Client: A tryptophan on a strand marks this site, alongside other aromatic residues and the edge of a helix. The target is a Leuconostoc protein containing a putative pyridoxamine 5'-phosphate oxidase domain.

Its sequence is: MSPVEEALRLGVHVVNIATLSLDGTHPSNRFTYYALPETLTNFFYITTFRQSTKVKEIEKNPHVSFTTAPSDEKNAWVGSNDAIAEMLDTPIQTVSHLFEDQIDGWHNTVGDLDSNDWVVIKITFASAMIVSQDGVSYFPETEDD

The starting minibinder, 75 residues long, is: SVEDRLKEILIKFTRRMLAIRLAEAEKSGDEEAAEEVRKYQVILAKWAKDPNVPLRALQRLAVRFGLGIFVEELR

This is the structural model for those sequences.
Amino acid sequence: MSPVEEALRLGVHVVNIATLSLDGTHPSNRFTYYALPETLTNFFYITTFRQSTKVKEIEKNPHVSFTTAPSDEKNAWVGSNDAIAEMLDTPIQTVSHLFEDQIDGWHNTVGDLDSNDWVVIKITFASAMIVSQDGVSYFPETEDD
Amino acid sequence: SVEDRLKEILIKFTRRMLAIRLAEAEKSGDEEAAEEVRKYQVILAKWAKDPNVPLRALQRLAVRFGLGIFVEELR
């Protein structure tokens, strides 16, 4: 299991996503939940309110950065300044099971999901830094990580 | 409007969270917690009928009951 995969799986499934503001003059950021695909390489999913500001910002400029909240075990987090947000034209139900399975009480905190209200966003990172009690590592890995 | 839709969503989720918190407090026998939750259920019911309730009031109530991350998802 790679360091990036381990840190994301240990995580508390909260990530800060930074976007460029609609007028392009400053960053905007906020927390969202994330969930992992069954086979993790270099992406994760978030879901969010379709009419939110971040959706409009991502539609205009898909370049994002992120930092995950530190995990309870090992105090591990993943950060990237080189990620792309892609809004998927799929119903929220295609991924909602990942959130339900990976995040305790997620269904209770966001209520019933409706594809007219919620969008799935795929966050793909080209590079990342992983920080934990064990040190610092990078994605893509080198032999000497 | 977008603001009216956001108010509806905040009311819906806060109502659900209050119901969950009440059930937890009653199961554990924590009557002080249960009474506090019931007071906020009354407040929320009043606000749900008020077309002029400020969005910020609903946001503050949602944060109070652990929905802070959901409020950020509106951003």
């Amino acid at each position: 299991m790679s360091p990036v995969e381990e840190a994301l799986r240990l995580g508390v499934h909260v990530v800060n996503i930074a976007t460029l503001s609609l007028d392009g003059t400053h960053p905007s950021n906020r927390f969202t939940y994330y969930a992992l695909p069954e086979t993790l390489t270099n992406f994760f999913y978030i879901t969010t309110f379709r009419q939110s500001t971040k959706v409009k910002e991502i539609e205009k400029n898909p370049h994002v950065s992120f930092t995950t909240a530190p995990s309870d075990e090992k105090n591990a987090w993943v950060g990237s300044n080189d990620a792309i947000a892609e809004m998927l034209d799929t119903p929220i139900q295609t991924v909602s099971h990942l959130f339900e399975d990976q995040i305790d009480g997620w269904h209770n905190t966001v209520g019933d999901l409706d594809s007219n209200d919620w969008v799935v966003i795929k966050i793909t990172f080209a590079s990342a830094m992983i920080v934990s009690q064990d040190g610092v590592s990078y994605f893509p890995e080198t032999e000497d990580d | 409007s977008v603001e009216d839709r956001l108010k509806e969503i905040l009311i819906k989720f806060t109502r659900r969270m209050l119901a969950i918190r009440l059930a937890e407090a009653e199961k554990s026998g924590d009557e002080e917690a249960a009474e506090e939750v019931r007071k906020y259920q009354v407040i929320l019911a009043k606000w749900a009928k008020d077309p002029n309730v400020p969005l910020r009031a609903l946001q503050r109530l949602a944060v109070r009951f652990g929905l802070g991350i959901f409020v950020e998802e509106l951003r």

How should I read the trials?

Consultant: All structures and outcomes here are computed estimates that only experiments could confirm. Each trial alters the incumbent, the best design so far, and is compared with it. Residues belong to the binder unless I assign them to the target.

Client: What does Ile20Ser do in helix 1?

Consultant: It ranks better and becomes the incumbent. The starting design cannot be placed reliably on the target, whereas this variant can. Ser20 makes no consistent contact, however, so its own interactions don't explain the gain.

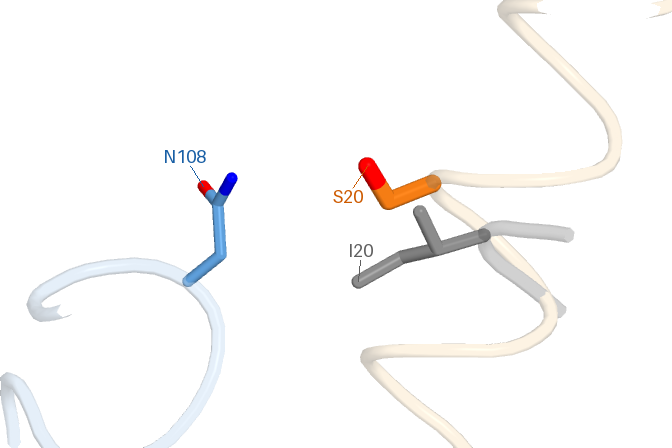
Ile20Ser is shown with target Asn108, with the old side chain gray, the new one orange and the target blue. Only one of the repeated predictions is pictured each time, with dashes for its possible hydrogen bonds; some don't hold up in repeat predictions, and the text doesn't count them.

Client: And Met17Ser, a turn away?

Consultant: The predicted effect is negative, so Met17 stays. It only grazes target Thr109, yet with serine the binder's placement becomes uncertain. Methionine favors helices more than serine does and may support the binder's own structure.

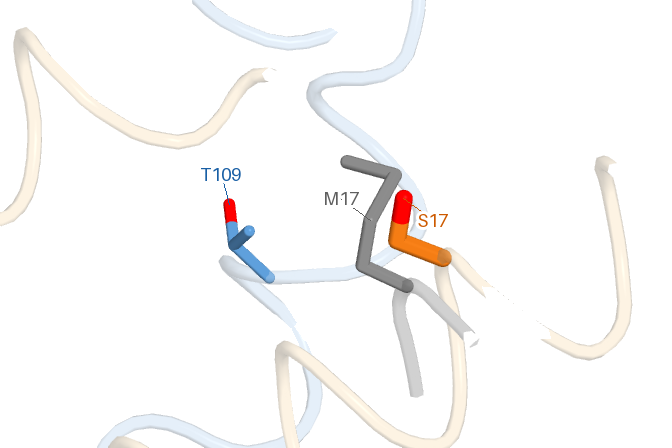
Met17Ser is shown with target Thr109.

Client: What about Arg16Val/Glu73Arg, in helices 1 and 4?

Consultant: That ranks far worse. Arg16 rests against target Asn108. Glu73 lies against target Thr32 and hydrogen-bonds to the backbone of target Tyr33, while its own backbone bonds to target Thr48 and Lys54. The variant has no dependable pose, and either the shortening at 16 or the charge reversal at 73 could be responsible.

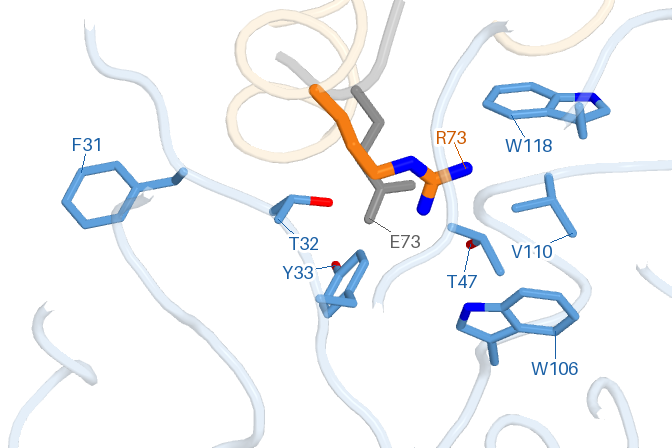
Glu73Arg appears among target residues including Thr32, Tyr33 and Trp118.

Client: How does Arg16Thr/Leu74Asp fare?

Consultant: The modelled interface deteriorates sharply, and no clear docking remains. Leu74, in helix 4, normally sits against target Phe49 and Trp118, where a carboxylate would probably be costly to bury. Arg16 is also removed from beside target Asn108, so the blame can't be assigned.

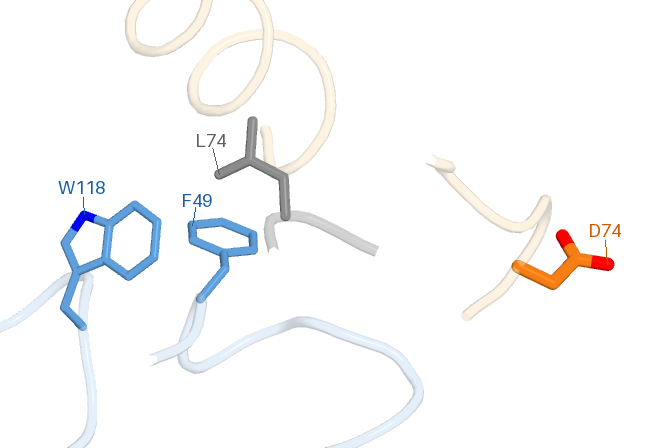
Leu74Asp is laid onto the earlier design's pose beside target Phe49 and Trp118.

Client: And Arg5Met/Ile69Lys?

Consultant: It is predicted to be very harmful. Arg5, in helix 1, leans on target Phe49 and forms a salt bridge with target Asp117. Ile69, in helix 4, nestles among target Val14, Phe31, Thr32 and Tyr33. The variant finds no convincing position, plausibly because it removes an ion pair while putting a charge into a largely nonpolar patch.

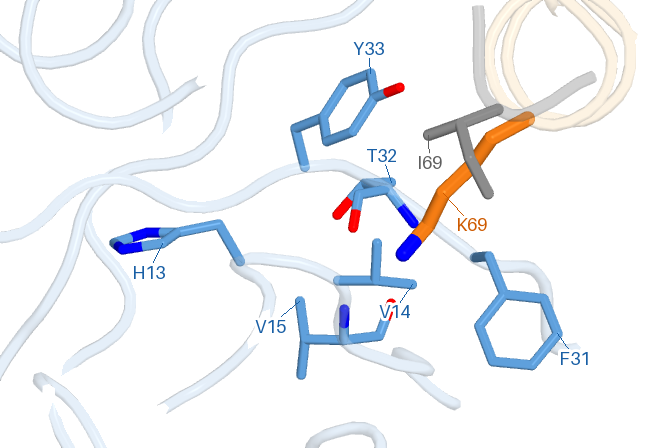
Ile69Lys is overlaid on the earlier pose near target Val14, Phe31, Thr32 and Tyr33.

Client: What happens with Phe13Ala/Ser20Ile, both in helix 1?

Consultant: The modelled interface improves, and both are carried forward. Phe13 contacts target Thr109, Val110, Leu113 and Trp118, whereas alanine only brushes that threonine. The restored Ile20 meets target Asn108, Phe70 moves from target Tyr33 to target Trp118, and Glu72 gains packing and a hydrogen bond with target Phe31. This incumbent differs from the start only by Phe13Ala, which suggests that removing the ring lets the binder settle better.

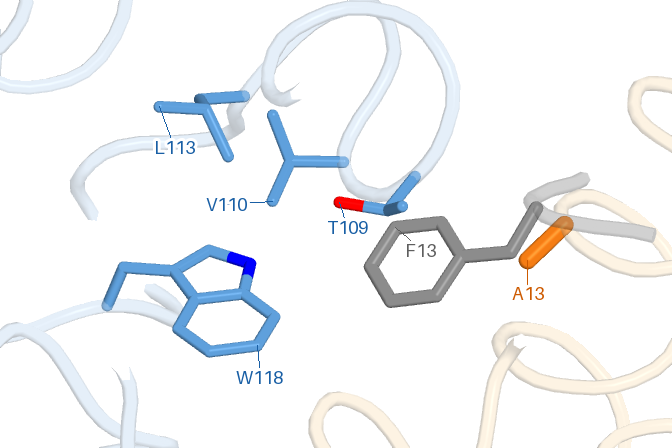
Phe13Ala is shown with target Thr109, Val110, Leu113 and Trp118.

Client: How about Ile9Val/Glu73Phe?

Consultant: The predicted effect is strongly negative. Position 9, in helix 1, trades target Phe49 for target Trp118. Phe73 reaches that tryptophan too, but gives up the hydrogen bonds to target Tyr33, Thr48 and Phe49. Phe70 and Leu74 both lose the tryptophan, so the new ring may be displacing its neighbors.

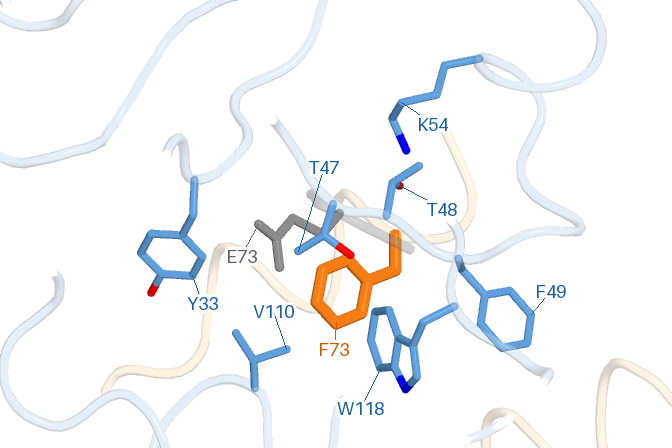
Glu73Phe appears with target Tyr33, Thr48, Phe49, Lys54 and Trp118.

Client: And Val2Leu/Glu73His?

Consultant: This pair ranks far worse. Either residue at position 2, early in helix 1, touches target Gln51. His73 keeps the backbone bonds to target Thr48 and Lys54 and meets target Trp118, but loses target Thr32, Tyr33 and Phe49. That points toward position 73 without isolating it.

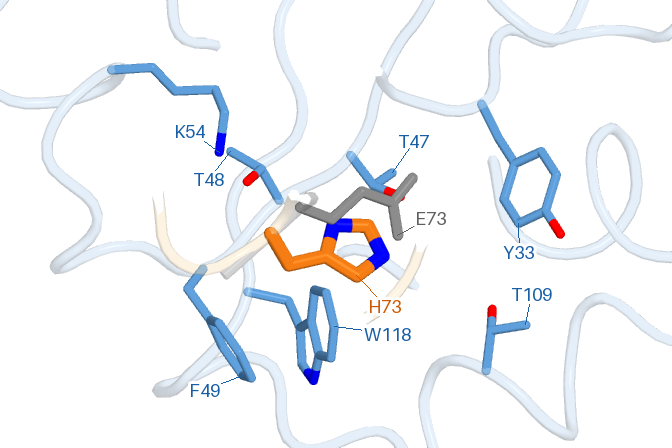
Glu73His is drawn with target Tyr33, Thr48, Phe49, Lys54 and Trp118.

Client: What does Leu6Lys do in helix 1?

Consultant: It is predicted to be helpful and joins the incumbent. Like leucine, lysine lies against target Phe49, presumably using its hydrocarbon stem while its charge stays in water. Elsewhere, Glu72 loses target Phe31, and the terminal Arg75 shifts its backbone bond from target Lys54 to target Thr53 while nearing the like-charged target Arg30. These mixed changes offer no clear explanation.

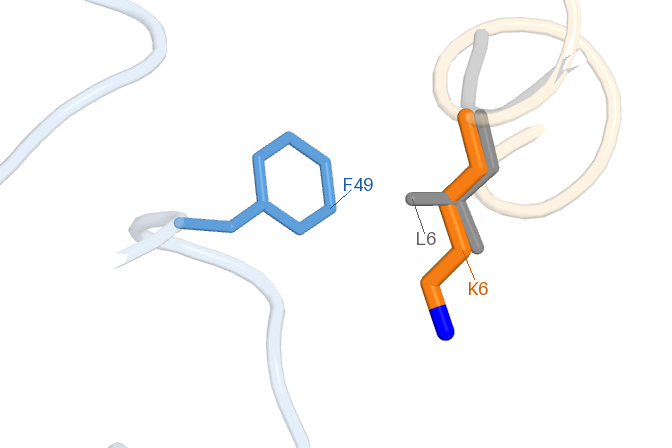
Leu6Lys is shown beside target Phe49.

Client: And Ile69Phe?

Consultant: It ranks worse. The ring meets the same target residues, Val14, Phe31, Thr32 and Tyr33, but Glu73 rearranges its hydrogen bonds and Arg5 leaves target Phe49. I infer that this patch is sensitive to shape as well as hydrophobicity.

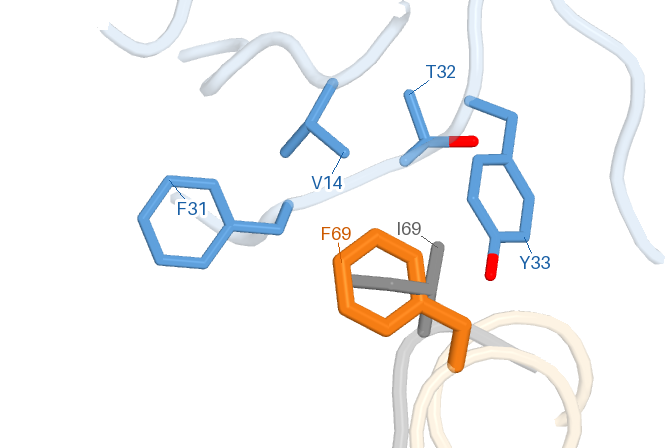
Ile69Phe is shown with target Val14, Phe31, Thr32 and Tyr33.

Client: What comes of Ala13Tyr/Glu73Leu?

Consultant: The modelled interface deteriorates greatly. Tyr13 contacts target Thr109 and Val110 and hydrogen-bonds to the target backbone at Val110 and Asp112. Leu73 keeps its backbone bonds and touches target Thr32, Tyr33 and Trp118, but cannot make glutamate's side-chain hydrogen bond. Renewed bulk at 13, lost polarity at 73, or both may outweigh the added contacts.

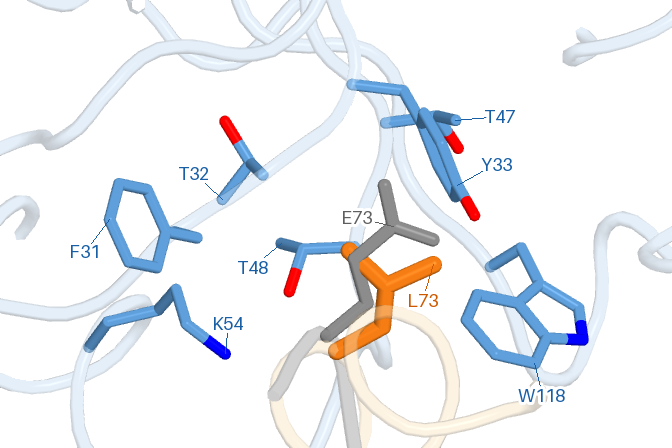
Glu73Leu appears with target Thr32, Tyr33, Thr48, Lys54 and Trp118.

Client: What about Glu73Ala alone?

Consultant: That is predicted to be harmful. Alanine retains the backbone bonds to target Thr48 and Lys54 but loses the contact with target Thr32 and the bonds to target Tyr33 and Phe49. With no accompanying replacement, this trial indicates that the glutamate side chain itself contributes, perhaps partly by positioning the nearby backbone.

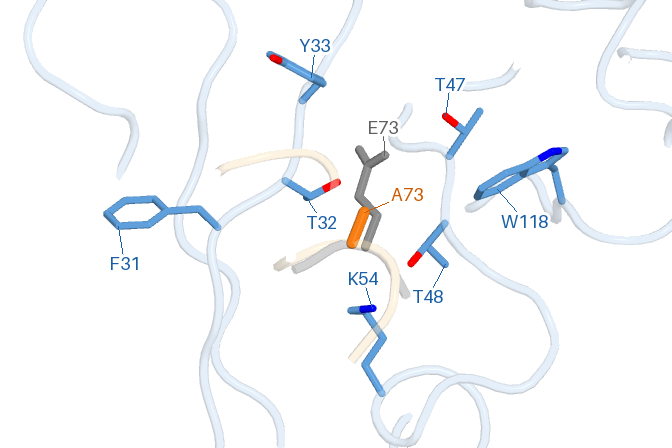
Glu73Ala is drawn with target Thr32, Tyr33, Thr48 and Lys54.

Client: And Ala13Asn/Arg21Lys, in helix 1?

Consultant: The pair is predicted to be harmless, ranking about level, so the incumbent stays. Asn13 hydrogen-bonds to the target backbone at Thr109 and Val110, while Arg16 loses its bond to target Asn108. Neither residue at 21 engages the target steadily. The new bonds may merely repay the lost one and the cost of shedding water.

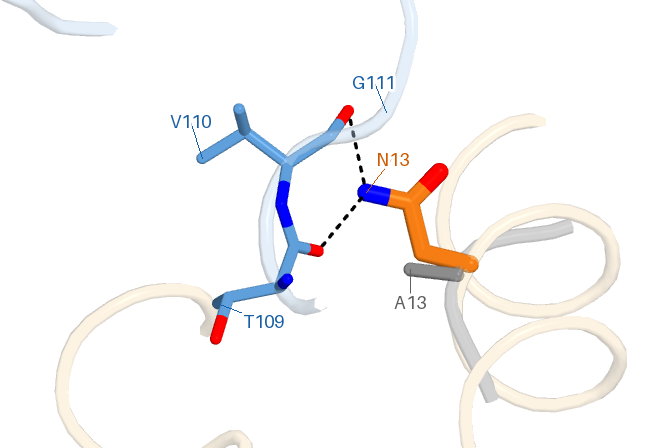
Ala13Asn is shown with target Thr109, Val110 and Gly111.

Client: How does Phe70Ile fare in helix 4?

Consultant: Its predicted effect is negative. Isoleucine keeps the ring's partners, target Thr109, Val110 and Trp118. However, Leu74 loses that tryptophan, and Arg16 and Arg75 lose hydrogen bonds to target Asn108 and Thr53, respectively. A new salt bridge from Lys12 to target Asp112 apparently doesn't compensate.

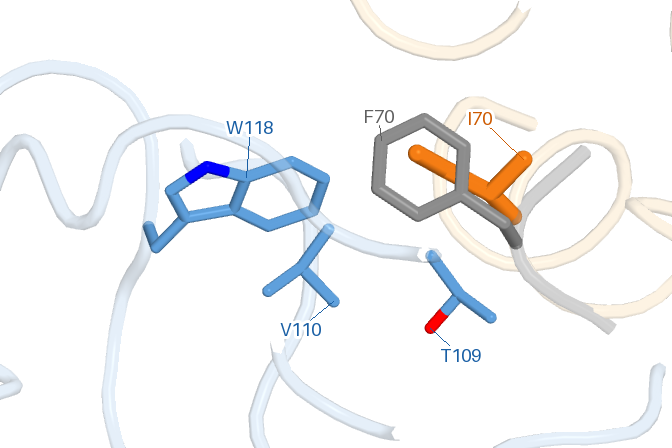
Phe70Ile appears beside target Thr109, Val110 and Trp118.

Client: And Ile20Met/Phe70Thr?

Consultant: The ranking is essentially unchanged, and neither is kept. Met20 only skims target Asn108. Thr70 exchanges the ring's packing for a hydrogen bond to the backbone of target Thr109, while Ile9 reaches target Trp118 and Lys12 pairs with target Asp112. An aromatic residue at 70 seems dispensable.

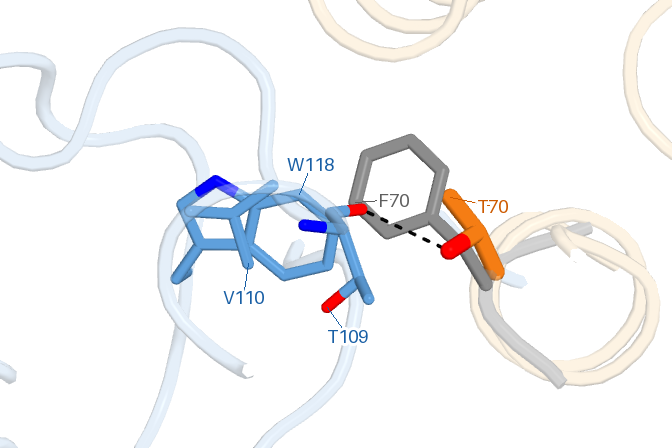
Phe70Thr is drawn with target Thr109, Val110 and Trp118.

Client: What does Ile9Thr do?

Consultant: The modelled interface deteriorates. Ile9 sits against target Phe49 and Asp117, whereas threonine makes only faint contact with target Phe49 and Trp118. Arg5 also slips off that phenylalanine. This aromatic surface probably prefers the larger, fully nonpolar side chain.

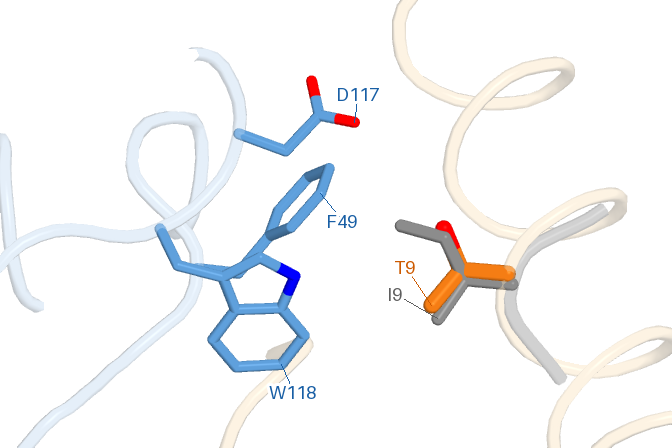
Ile9Thr is shown with target Phe49, Asp117 and Trp118.

Client: How about Ala33Thr/Phe70Leu?

Consultant: The predicted effect is positive, making this the incumbent. Binder position 33, in helix 2, has no lasting target contact before or after. Leu70 keeps only target Trp118, Ile9 gains that tryptophan, and Lys12 forms a salt bridge with target Asp112. Meanwhile Leu74 loses the tryptophan, and Glu73 loses target Thr32 and Tyr33, so those contacts appear not to be essential. Leucine may let helix 1 seat better, but neither replacement is tested alone.

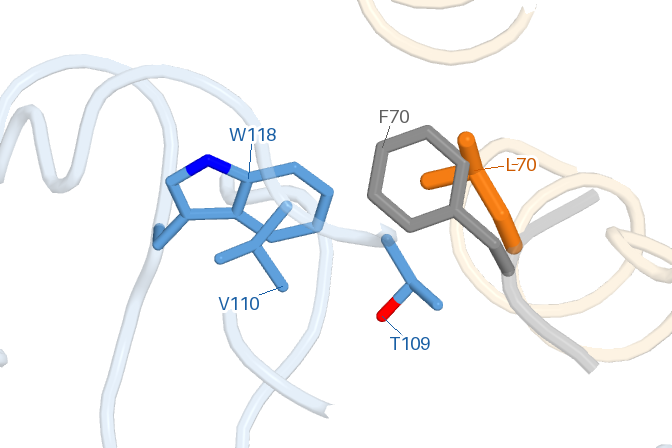
Phe70Leu appears with target Thr109, Val110 and Trp118.

Client: And Lys6Leu/Ile69Leu?

Consultant: It ranks far worse. Position 6 touches target Phe49 either way. Leu69 holds target Phe31 and Tyr33 but loses target Val14 and Thr32, and Ile9 leaves target Trp118. Leucine's different branching may fit poorly at 69, though the trial also undoes the earlier gain at 6.

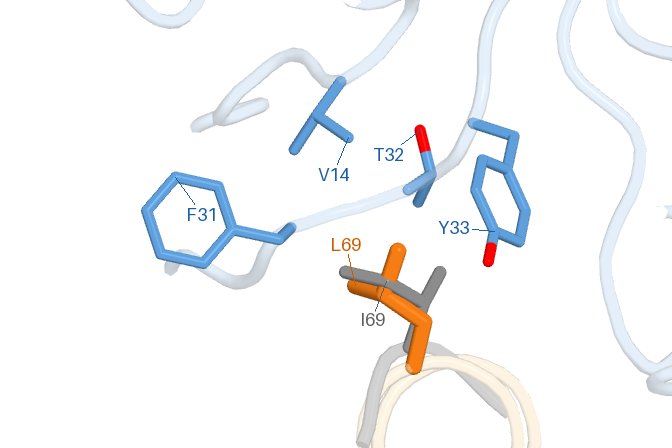
Ile69Leu is drawn with target Val14, Phe31, Thr32 and Tyr33.

Client: Which design comes out best overall?

Consultant: The one carrying Leu6Lys/Phe13Ala/Ala33Thr/Phe70Leu. It ranks far better than the start and has a confidently predicted interface.

Its sequence is: SVEDRKKEILIKATRRMLAIRLAEAEKSGDEETAEEVRKYQVILAKWAKDPNVPLRALQRLAVRFGLGILVEELR

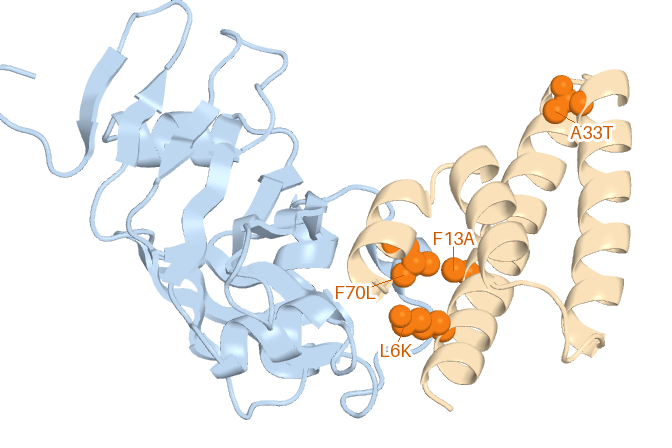
The final complex shows the target in pale blue and the binder in pale orange, with side chains that differ from the start as orange spheres.

Client: So what does this target want from a binder?

Consultant: The predictions favor aliphatic packing around target Phe49 and Trp118. Val2, Leu74 and the stems of Arg5 and Lys6 cover the phenylalanine, Leu70 meets the tryptophan, and Ile9 spans both. Positive side chains at 5 and 12 pair with target Asp117 and Asp112, while the long side chains of Arg16, Met17 and Ile20 gather around target Asn108.

In helix 4, they favor isoleucine at 69, against target Val14, Phe31, Thr32 and Tyr33, and glutamate at 73, whose backbone bonds to target Thr48, Phe49 and Lys54. Every variant that replaces either ranks worse. Position 13 does best kept small, with asparagine apparently tolerated.

They argue against serine at 17, threonine at 9 and isoleucine at 70 and, less directly, against a ring at 13, a short side chain at 16, or a charge at 69 or 74. Additional contacts alone do not reliably improve predicted binding, so judge each replacement by what it does to its neighbors as well.